Edits to a minibinder against ribonuclease P protein component

The target was the ribonuclease P protein component from Ignavibacteria.

Target sequence: MLLKTDNKHKRKLKSKKAIEEIFNSGKVVYSPDKKYRAHYLLHSNTDEFGVKFSVAVSKKAGNAVWRNRVKRLIRETNRLCNKELNDCCLQNKVELKIVFATNKINEKNSRKISLTDTQPPIEEILKRIKSGITSS

Starting minibinder: NEEEEEELEEYKELLREIYERLMAEAEASGDEDIIFDVYINFFIYAFLFLDSQGFFPDFGQGGQDFDFDAFYDYLFQ

Predicted complex (target, then binder):
């Protein structure tokens, strides 16, 4: 009875610390033009090394057609440009989880968007993330 | 199972408390850019946390979409 209550209390304290750790240590990188951002975490106690990613575009940024195009362009850029980062994660035995997101870009200010517009800022984000991993 | 459901609800409760604190501070600033930044930051890290605990097995499927509105409903409904 007391032991069961103590275990629940200890688990809740560990959960609070784990959540706070992510919010205090979570990394964000903005592209130099402030159009895009990426949030990422590194995880070393896993059997799956390398880069894993997702793309987040707020419904406030534009209609579904616009959002799907932006997501597609970010995915294509990541596919073209993330090899060195993925190899770095494999060599260092870490799992890197990245969420790419729009920041200041939206349908009103960038109605027509192309790979030429998307690749440089996302590539810079990837380079900065890699530098953060390798600077130790 | 019941232990996993209790654990998830504890995480959601803690995340809601964090959200309310962070958004109250952001709203007090009166800066819409800060408010938006805090909103994005919170939901992305809340998602990454719950994923790290095994509650989102779809993450890591090579560019799967993240839906802010669906995740808001997941946490607050």
């Amino acid at each position: 009875m007391l032991l069961k209550t103590d275990n629940k209390h200890k688990r809740k304290l560990k959960s609070k610390k784990a959540i706070e750790e992510i919010f205090n240590s979570g990394k964000v990188v903005y592209s130099p033009d402030k159009k895009y951002r990426a949030h990422y975490l590194l995880h070393s106690n896993t059997d799956e090394f390398g880069v894993k990613f997702s793309v987040a575009v707020s419904k406030k940024a534009g209609n579904a057609v616009w959002r799907n195009r932006v997501k597609r362009l970010i995915r294509e850029t990541n596919r073209l440009c993330n090899k060195e980062l993925n190899d770095c994660c494999l060599q260092n035995k870490v799992e890197l989880k990245i969420v790419f997101a729009t920041n200041k870009i939206n349908e009103k200010n960038s109605r027509k968007i192309s790979l030429t517009d998307t690749q440089p800022p996302i590539e810079e984000i990837l380079k900065r993330i890699k530098s953060g991993i390798t600077s130790s | 199972n019941e232990e996993e459901e209790e654990e998830l609800e504890e995480y959601k409760e803690l995340l809601r408390e964090i959200y309310e604190r962070l958004m109250a501070e952001a709203e007090a600033s009166g800066d819409e850019d800060i408010i938006f930044d805090v909103y994005i930051n919170f939901f992305i890290y809340a998602f990454l946390f719950l994923d790290s605990q095994g509650f989102f097995p779809d993450f890591g499927q090579g560019g799967q979409d993240f839906d802010f509105d669906a995740f808001y409903d997941y946490l607050f409904q």

All structures and changes in binding described here were computed, and none was measured.

Trial 1 combined L14I, A46E and F49L and was predicted to impair binding. In the binder's first helix, Leu14 had packed against target Ser15, Lys16 and Ile19, whereas isoleucine reached only Lys16. In the second helix, Phe49 had covered target Ala18, Ile19 and Ile22, and leucine kept only Ile22. Position 46 remained peripheral. Reduced hydrophobic packing was a plausible cause, although the whole pose also shifted.

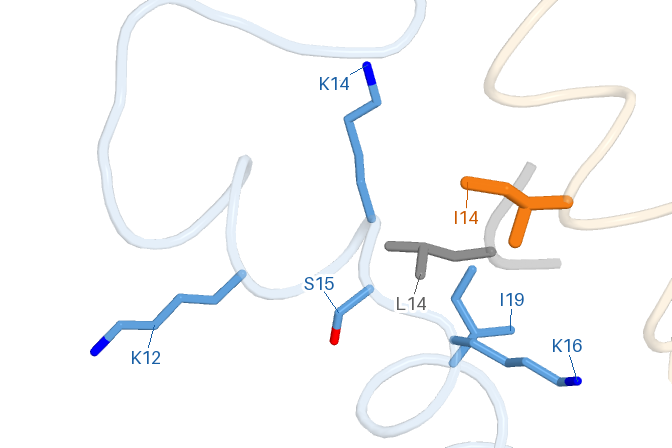
L14I with target Ser15, Lys16 and Ile19, showing the old side chain in gray, the new one in orange and target residues in blue. Each close-up shows one of several predicted models, with close polar atoms joined by dashes; only those that persist from model to model count as bonds in the text.

In trial 2, L14Y, I40M and D51E together increased predicted affinity. Tyr14 packed against target Lys16, Ile19 and Glu20 and formed a hydrogen bond to Glu20, a pairing of nonpolar and polar contacts that leucine cannot offer. In the second helix, Met40 lay against target Arg37 as isoleucine had, while Glu51 lost the aspartate's salt bridge to target Lys97. The tyrosine seemed the likeliest contributor but was not tested alone. This design became the reference.

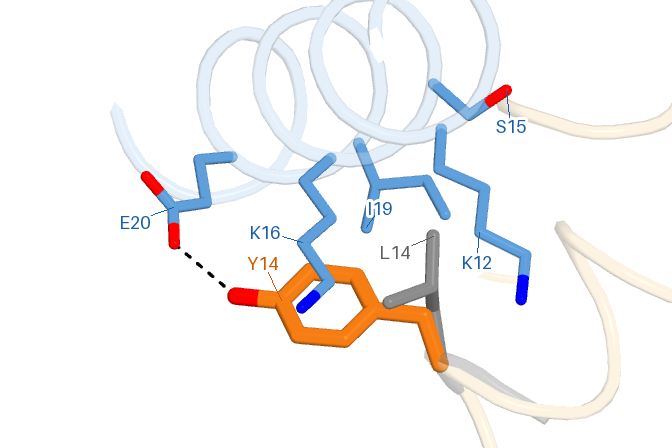
L14Y with target Lys16, Ile19 and Glu20.

Trial 3, F66L, left predicted affinity essentially unchanged and was not retained. Both residues, in the loop after the binder's second helix, made a backbone hydrogen bond with target Val55 and packed on Ala56. The aromatic ring appeared unnecessary for either contact.

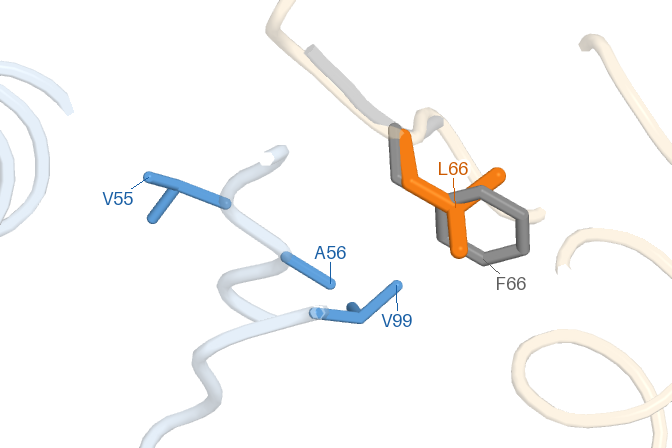
F66L with target Val55 and Ala56.

With D33N and L48K, trial 4 was predicted to bind far more weakly. Both positions lay in the second helix, where Asp33 had formed a salt bridge with target Lys104 and Leu48 had packed on target Leu41 and Val99. The variant could not be placed reliably, so its contacts were unknown. Burying a charge against these hydrophobic residues would be costly, though losing the salt bridge may also have mattered.

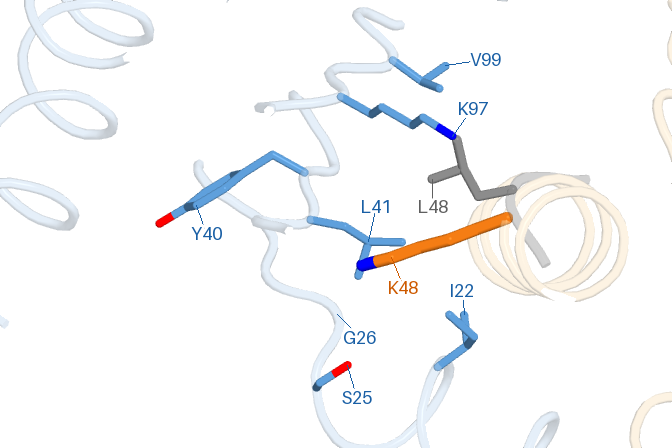
L48K laid onto the earlier design's pose, with target Leu41, Lys97 and Val99.

Trial 5 paired N41W with F49L, and predicted affinity decreased. In the second helix, Trp41 packed on target Phe23 and His39 but gave up the asparagine's hydrogen bonds to target Arg37 and His39. Leu49 kept target Ile19 and Ile22 but again fell short of Ala18. Either loss could have outweighed the added packing.

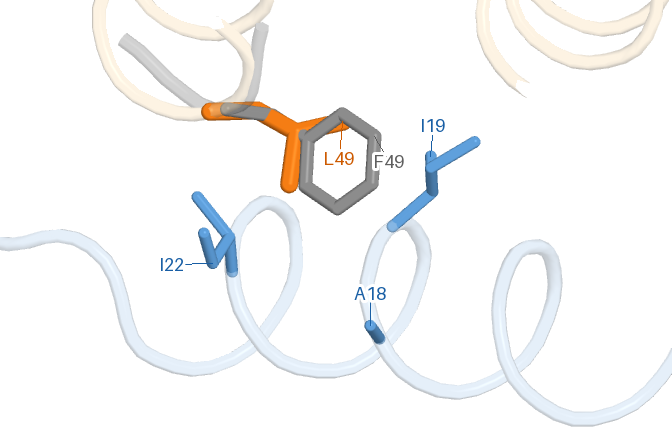
F49L with target Ala18, Ile19 and Ile22.

M40K and D65T, in trial 6, were predicted to impair binding. Lys40 still packed on target Arg37 but brought a positive charge close to it. In the binder loop, Thr65 rested against target Val55 and Lys71 without the aspartate's salt bridge to Arg75. Both edits made the binder less complementary to a basic surface, which probably explained the result.

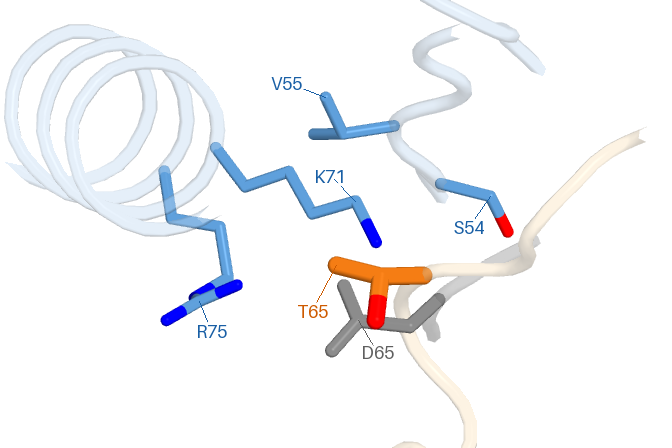
D65T with target Val55, Lys71 and Arg75.

Trial 7 introduced Y11S and Q53E with no appreciable change in predicted affinity, and the reference stood. Tyr11, in the first helix, had packed on target Ser15 and Ile19, which serine only grazed. Neither residue at binder position 53 made a lasting contact. The packing of Tyr11 therefore appeared dispensable.

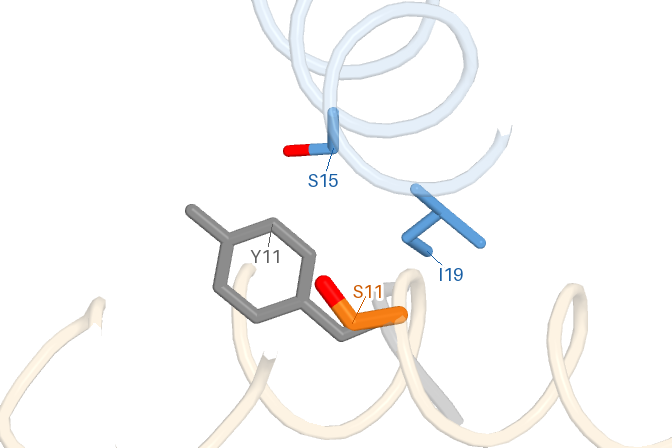
Y11S with target Ser15 and Ile19.

For trial 8, E10Q and D37Q, predicted affinity was lower. Glu10, in the first helix, had formed a salt bridge with target Arg11 and packed on Lys12, and glutamine sustained neither contact. In the second helix, Asp37 had a salt bridge to target Arg37 and a hydrogen bond to target Tyr30, while Gln37 only hydrogen-bonded to the arginine. Both edits removed a charge pair, and their effects could not be separated.

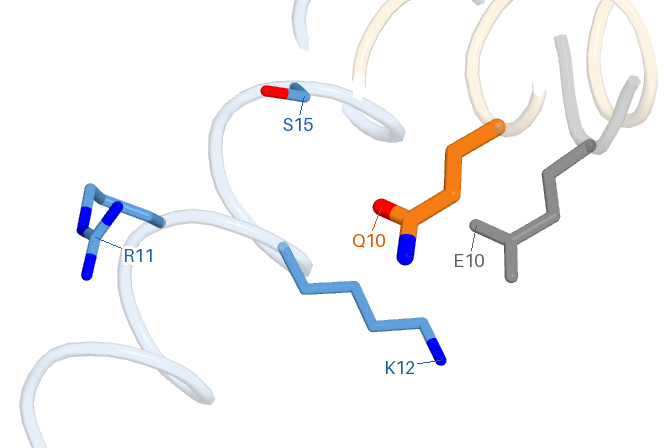
E10Q with target Arg11 and Lys12.

Trial 9, comprising F36E and N41T in the second helix, was predicted to improve binding. Phe36 had made only marginal contact with target Arg37, Thr102 and Asn103, whereas Glu36 hydrogen-bonded to target Ser58. Thr41 kept the hydrogen bond to target Arg37 and the packing on His39, though not the hydrogen bond to His39. Binder Met40 also gained contact with Ser58. An acid may have suited this polar, basic region better than a poorly engaged ring. Both edits entered the reference.

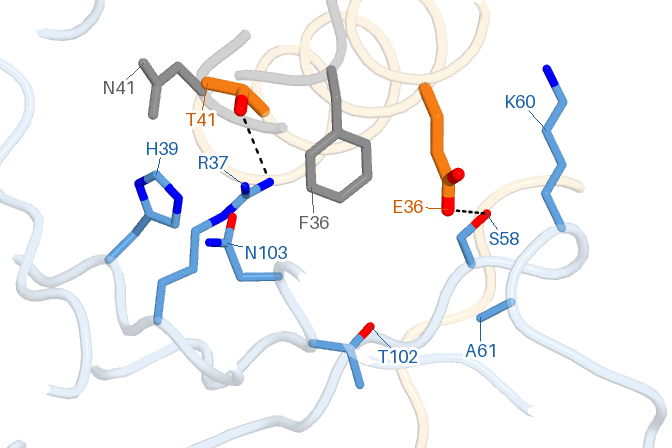
N41T and F36E with target Arg37, His39, Ser58 and Lys60.

In trial 10, E6F, Y14S and L48K lowered predicted affinity sharply. In the reference, Glu6 of the first helix had paired with target Lys8, Tyr14 had engaged target Lys16, Ile19 and Glu20, and Leu48 had packed on target His39, Tyr40, Leu41 and Val99. No dependable pose was obtained for the variant. The shared edit with trial 4 pointed to Lys48, but removing the tyrosine could have contributed.

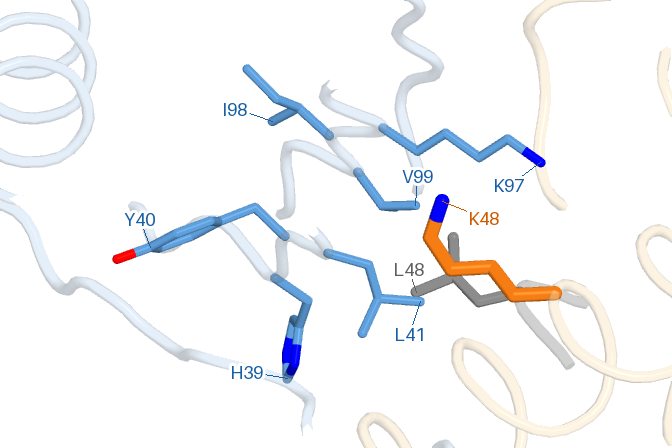
L48K with target His39, Tyr40, Leu41 and Val99.

Trial 11, G63D, was predicted to bind about as tightly as the reference and was set aside. Gly63, in the loop, had made a backbone hydrogen bond with target Phe53, while aspartate found no stable partner. Binder Gln64 also lost its backbone bond to target Val55. The loop apparently tolerated these losses.

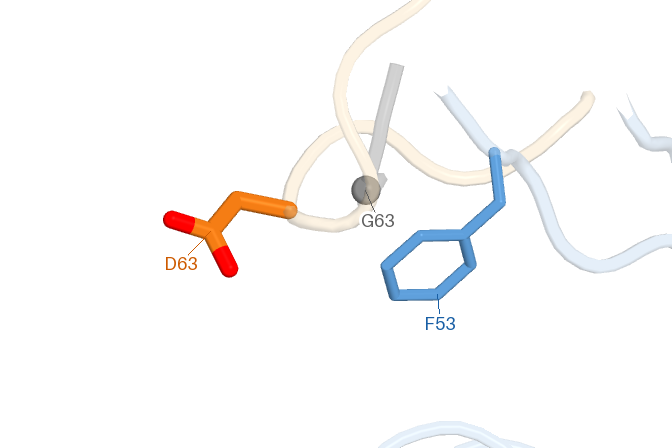
G63D with target Phe53.

L48A and D65N, in trial 12, were predicted to impair binding severely, and the modelled pose was again uncertain. Alanine removed most of the side chain that had packed on target His39, Tyr40, Leu41 and Val99. Asparagine neutralized a residue that had formed salt bridges with target Lys71 and Arg75. Together with the lysine variants, this suggested that position 48 needed hydrophobic bulk as well as an absence of charge, although it was never edited alone.

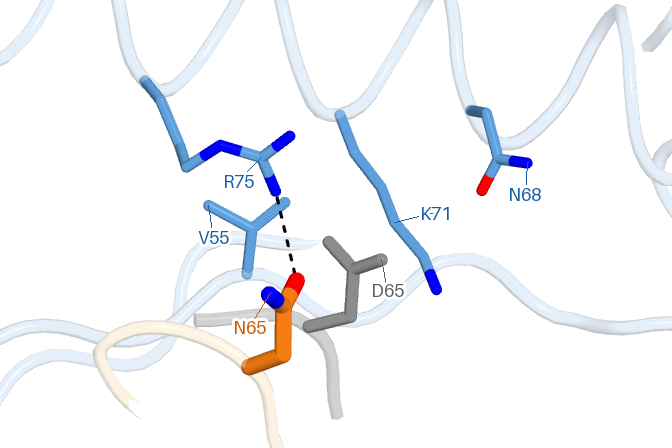
D65N with target Lys71 and Arg75.

Trial 13 combined D37N and Y45L and was predicted to bind more tightly. Asn37 replaced the salt bridge to target Arg37 with a hydrogen bond. Leu45, in the second helix, kept the packing on target Ile22 and Phe23 but lost the tyrosine's contacts with Gly26 and His39, including a hydrogen bond to the histidine. The contacts did not explain the gain. They did suggest that position 37 needed no charge, making Glu10 or the greater length of glutamine likelier causes in trial 8. Both edits were carried forward.

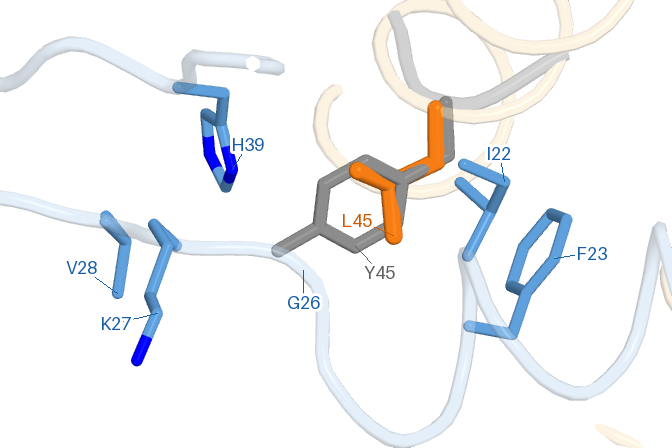
Y45L with target Ile22, Phe23, Gly26 and His39.

Predicted affinity held steady in trial 14, which made E6D, F42Y and F66E, and none was kept. The shorter Asp6 lost a salt bridge that Glu6 now made with target Arg11. Tyr42, in the second helix, packed on target Phe23 as phenylalanine had. Glu66 lost the contacts with target Val55 and Ala56, while binder Met40 gained packing on Ala56, perhaps in compensation.

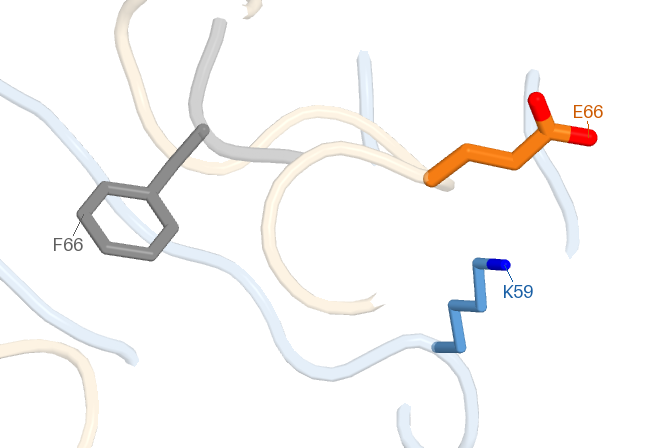
F66E with target Lys59, the old binder laid onto the new pose.

Trial 15, L45Y with G63D, had no clear effect on predicted binding, so the reference was unchanged. The restored tyrosine packed on target Ile22, Phe23, Gly26 and His39 and hydrogen-bonded to His39 and the Gly26 backbone. Asp63 only brushed target Arg75. Since G63D had been neutral earlier, leucine and tyrosine seemed similarly suitable at position 45, hinting that D37N had contributed to the gain in trial 13.

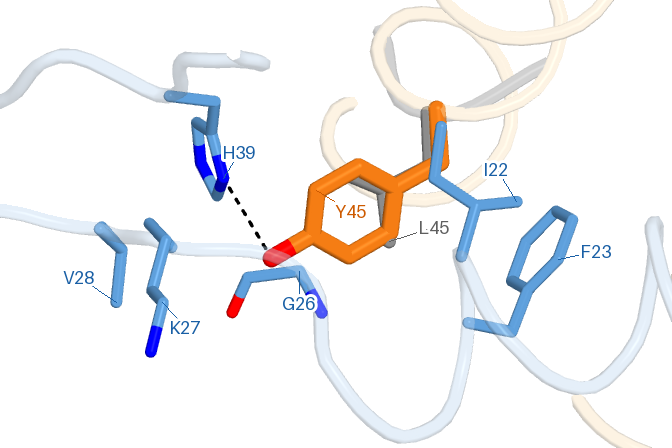
L45Y with target Ile22, Phe23, Gly26 and His39.

Q64M, in trial 16, was predicted neither to improve nor to impair binding and was not adopted. Gln64 had sat loosely beside target Phe53, Ser54, Val55 and Arg75. Met64 hydrogen-bonded to Ser54 and Val55, but through its backbone, which suggested that the side chain at this loop position mattered little.

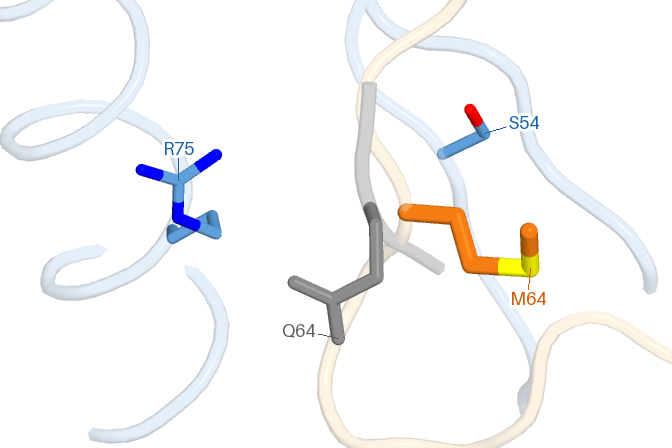
Q64M with target Ser54 and Arg75.

In trial 17, E51S increased predicted affinity. Glu51 had by then regained a salt bridge with target Lys97, along with packing and a backbone hydrogen bond. Serine kept the backbone bond and replaced the salt bridge with a side-chain hydrogen bond, while binder Asp65 regained packing on target Lys71. A short polar residue may have engaged the lysine at less cost in desolvation and flexibility. The edit, whose effect was isolated here, joined the reference.

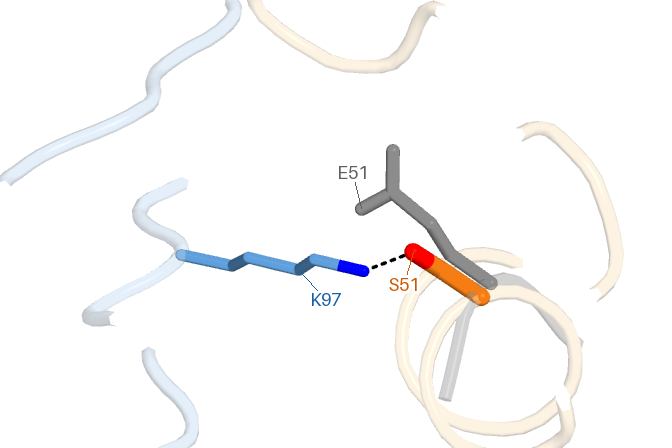
E51S with target Lys97.

Trial 18, F49M with G63V, was predicted to bind more weakly. Like leucine in trial 5, Met49 packed on target Ile19 and Ile22 but missed Ala18. Position 63 made only glancing contacts before and after, though a branched residue could have strained the loop. Binder Tyr14 and Leu22 also lost packing on target Glu20 and Phe23, respectively. The recurring loss of Ala18 suggested that the broad phenylalanine ring fitted this patch best.

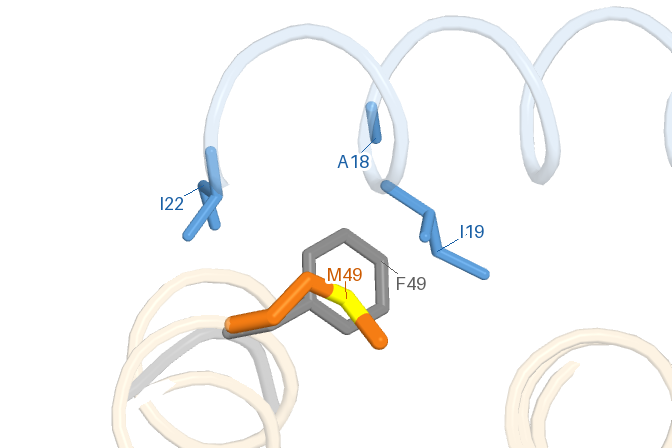
F49M with target Ala18, Ile19 and Ile22.

The best design was that of trial 17, which was predicted to bind far more tightly than the start. It carried L14Y, F36E, D37N, I40M, N41T, Y45L and, overall, D51S.

Final minibinder: NEEEEEELEEYKEYLREIYERLMAEAEASGDEDIIENVYMTFFILAFLFLSSQGFFPDFGQGGQDFDFDAFYDYLFQ

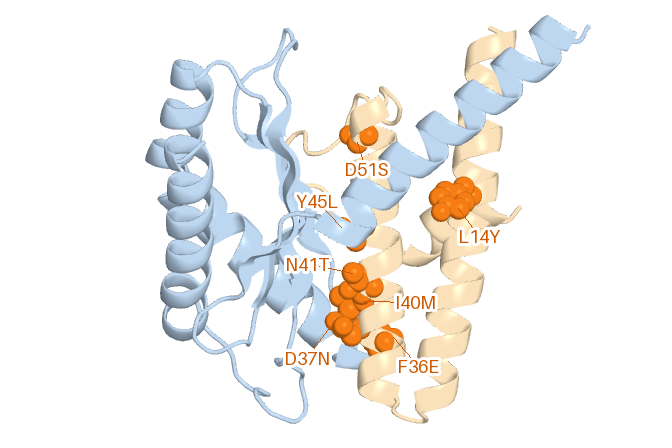
The final complex, with the target in pale blue, the binder in pale orange and side chains that differ from the start as orange spheres.

Overall, the predictions favored a hydrophobic center, with binder Leu48 against the target strands around His39 and Val99, and Phe49 against the target helix at Ala18, Ile19 and Ile22. Leucine or tyrosine served at binder position 45, and Tyr14 extended the helix contact to target Glu20. Around this center, they favored short, neutral hydrogen-bonding residues: binder Asn37 and Thr41 facing target Arg37, and Ser51 facing target Lys97. The preferred designs placed acids at the basic edges, with binder Glu10 near target Arg11, Glu36 near Ser58 and Lys60, and Asp65 near Lys71 and Arg75. Binder positions 11, 64 and 66 appeared tolerant.

The predictions disfavored designs with a charged or very small residue at binder position 48, a nonaromatic one at 49, isoleucine or serine at 14, tryptophan at 41, lysine at 40, or no acid at 10 or 65. These preferences were inferred from combined edits, and only the benefit of serine over glutamate at position 51 was isolated.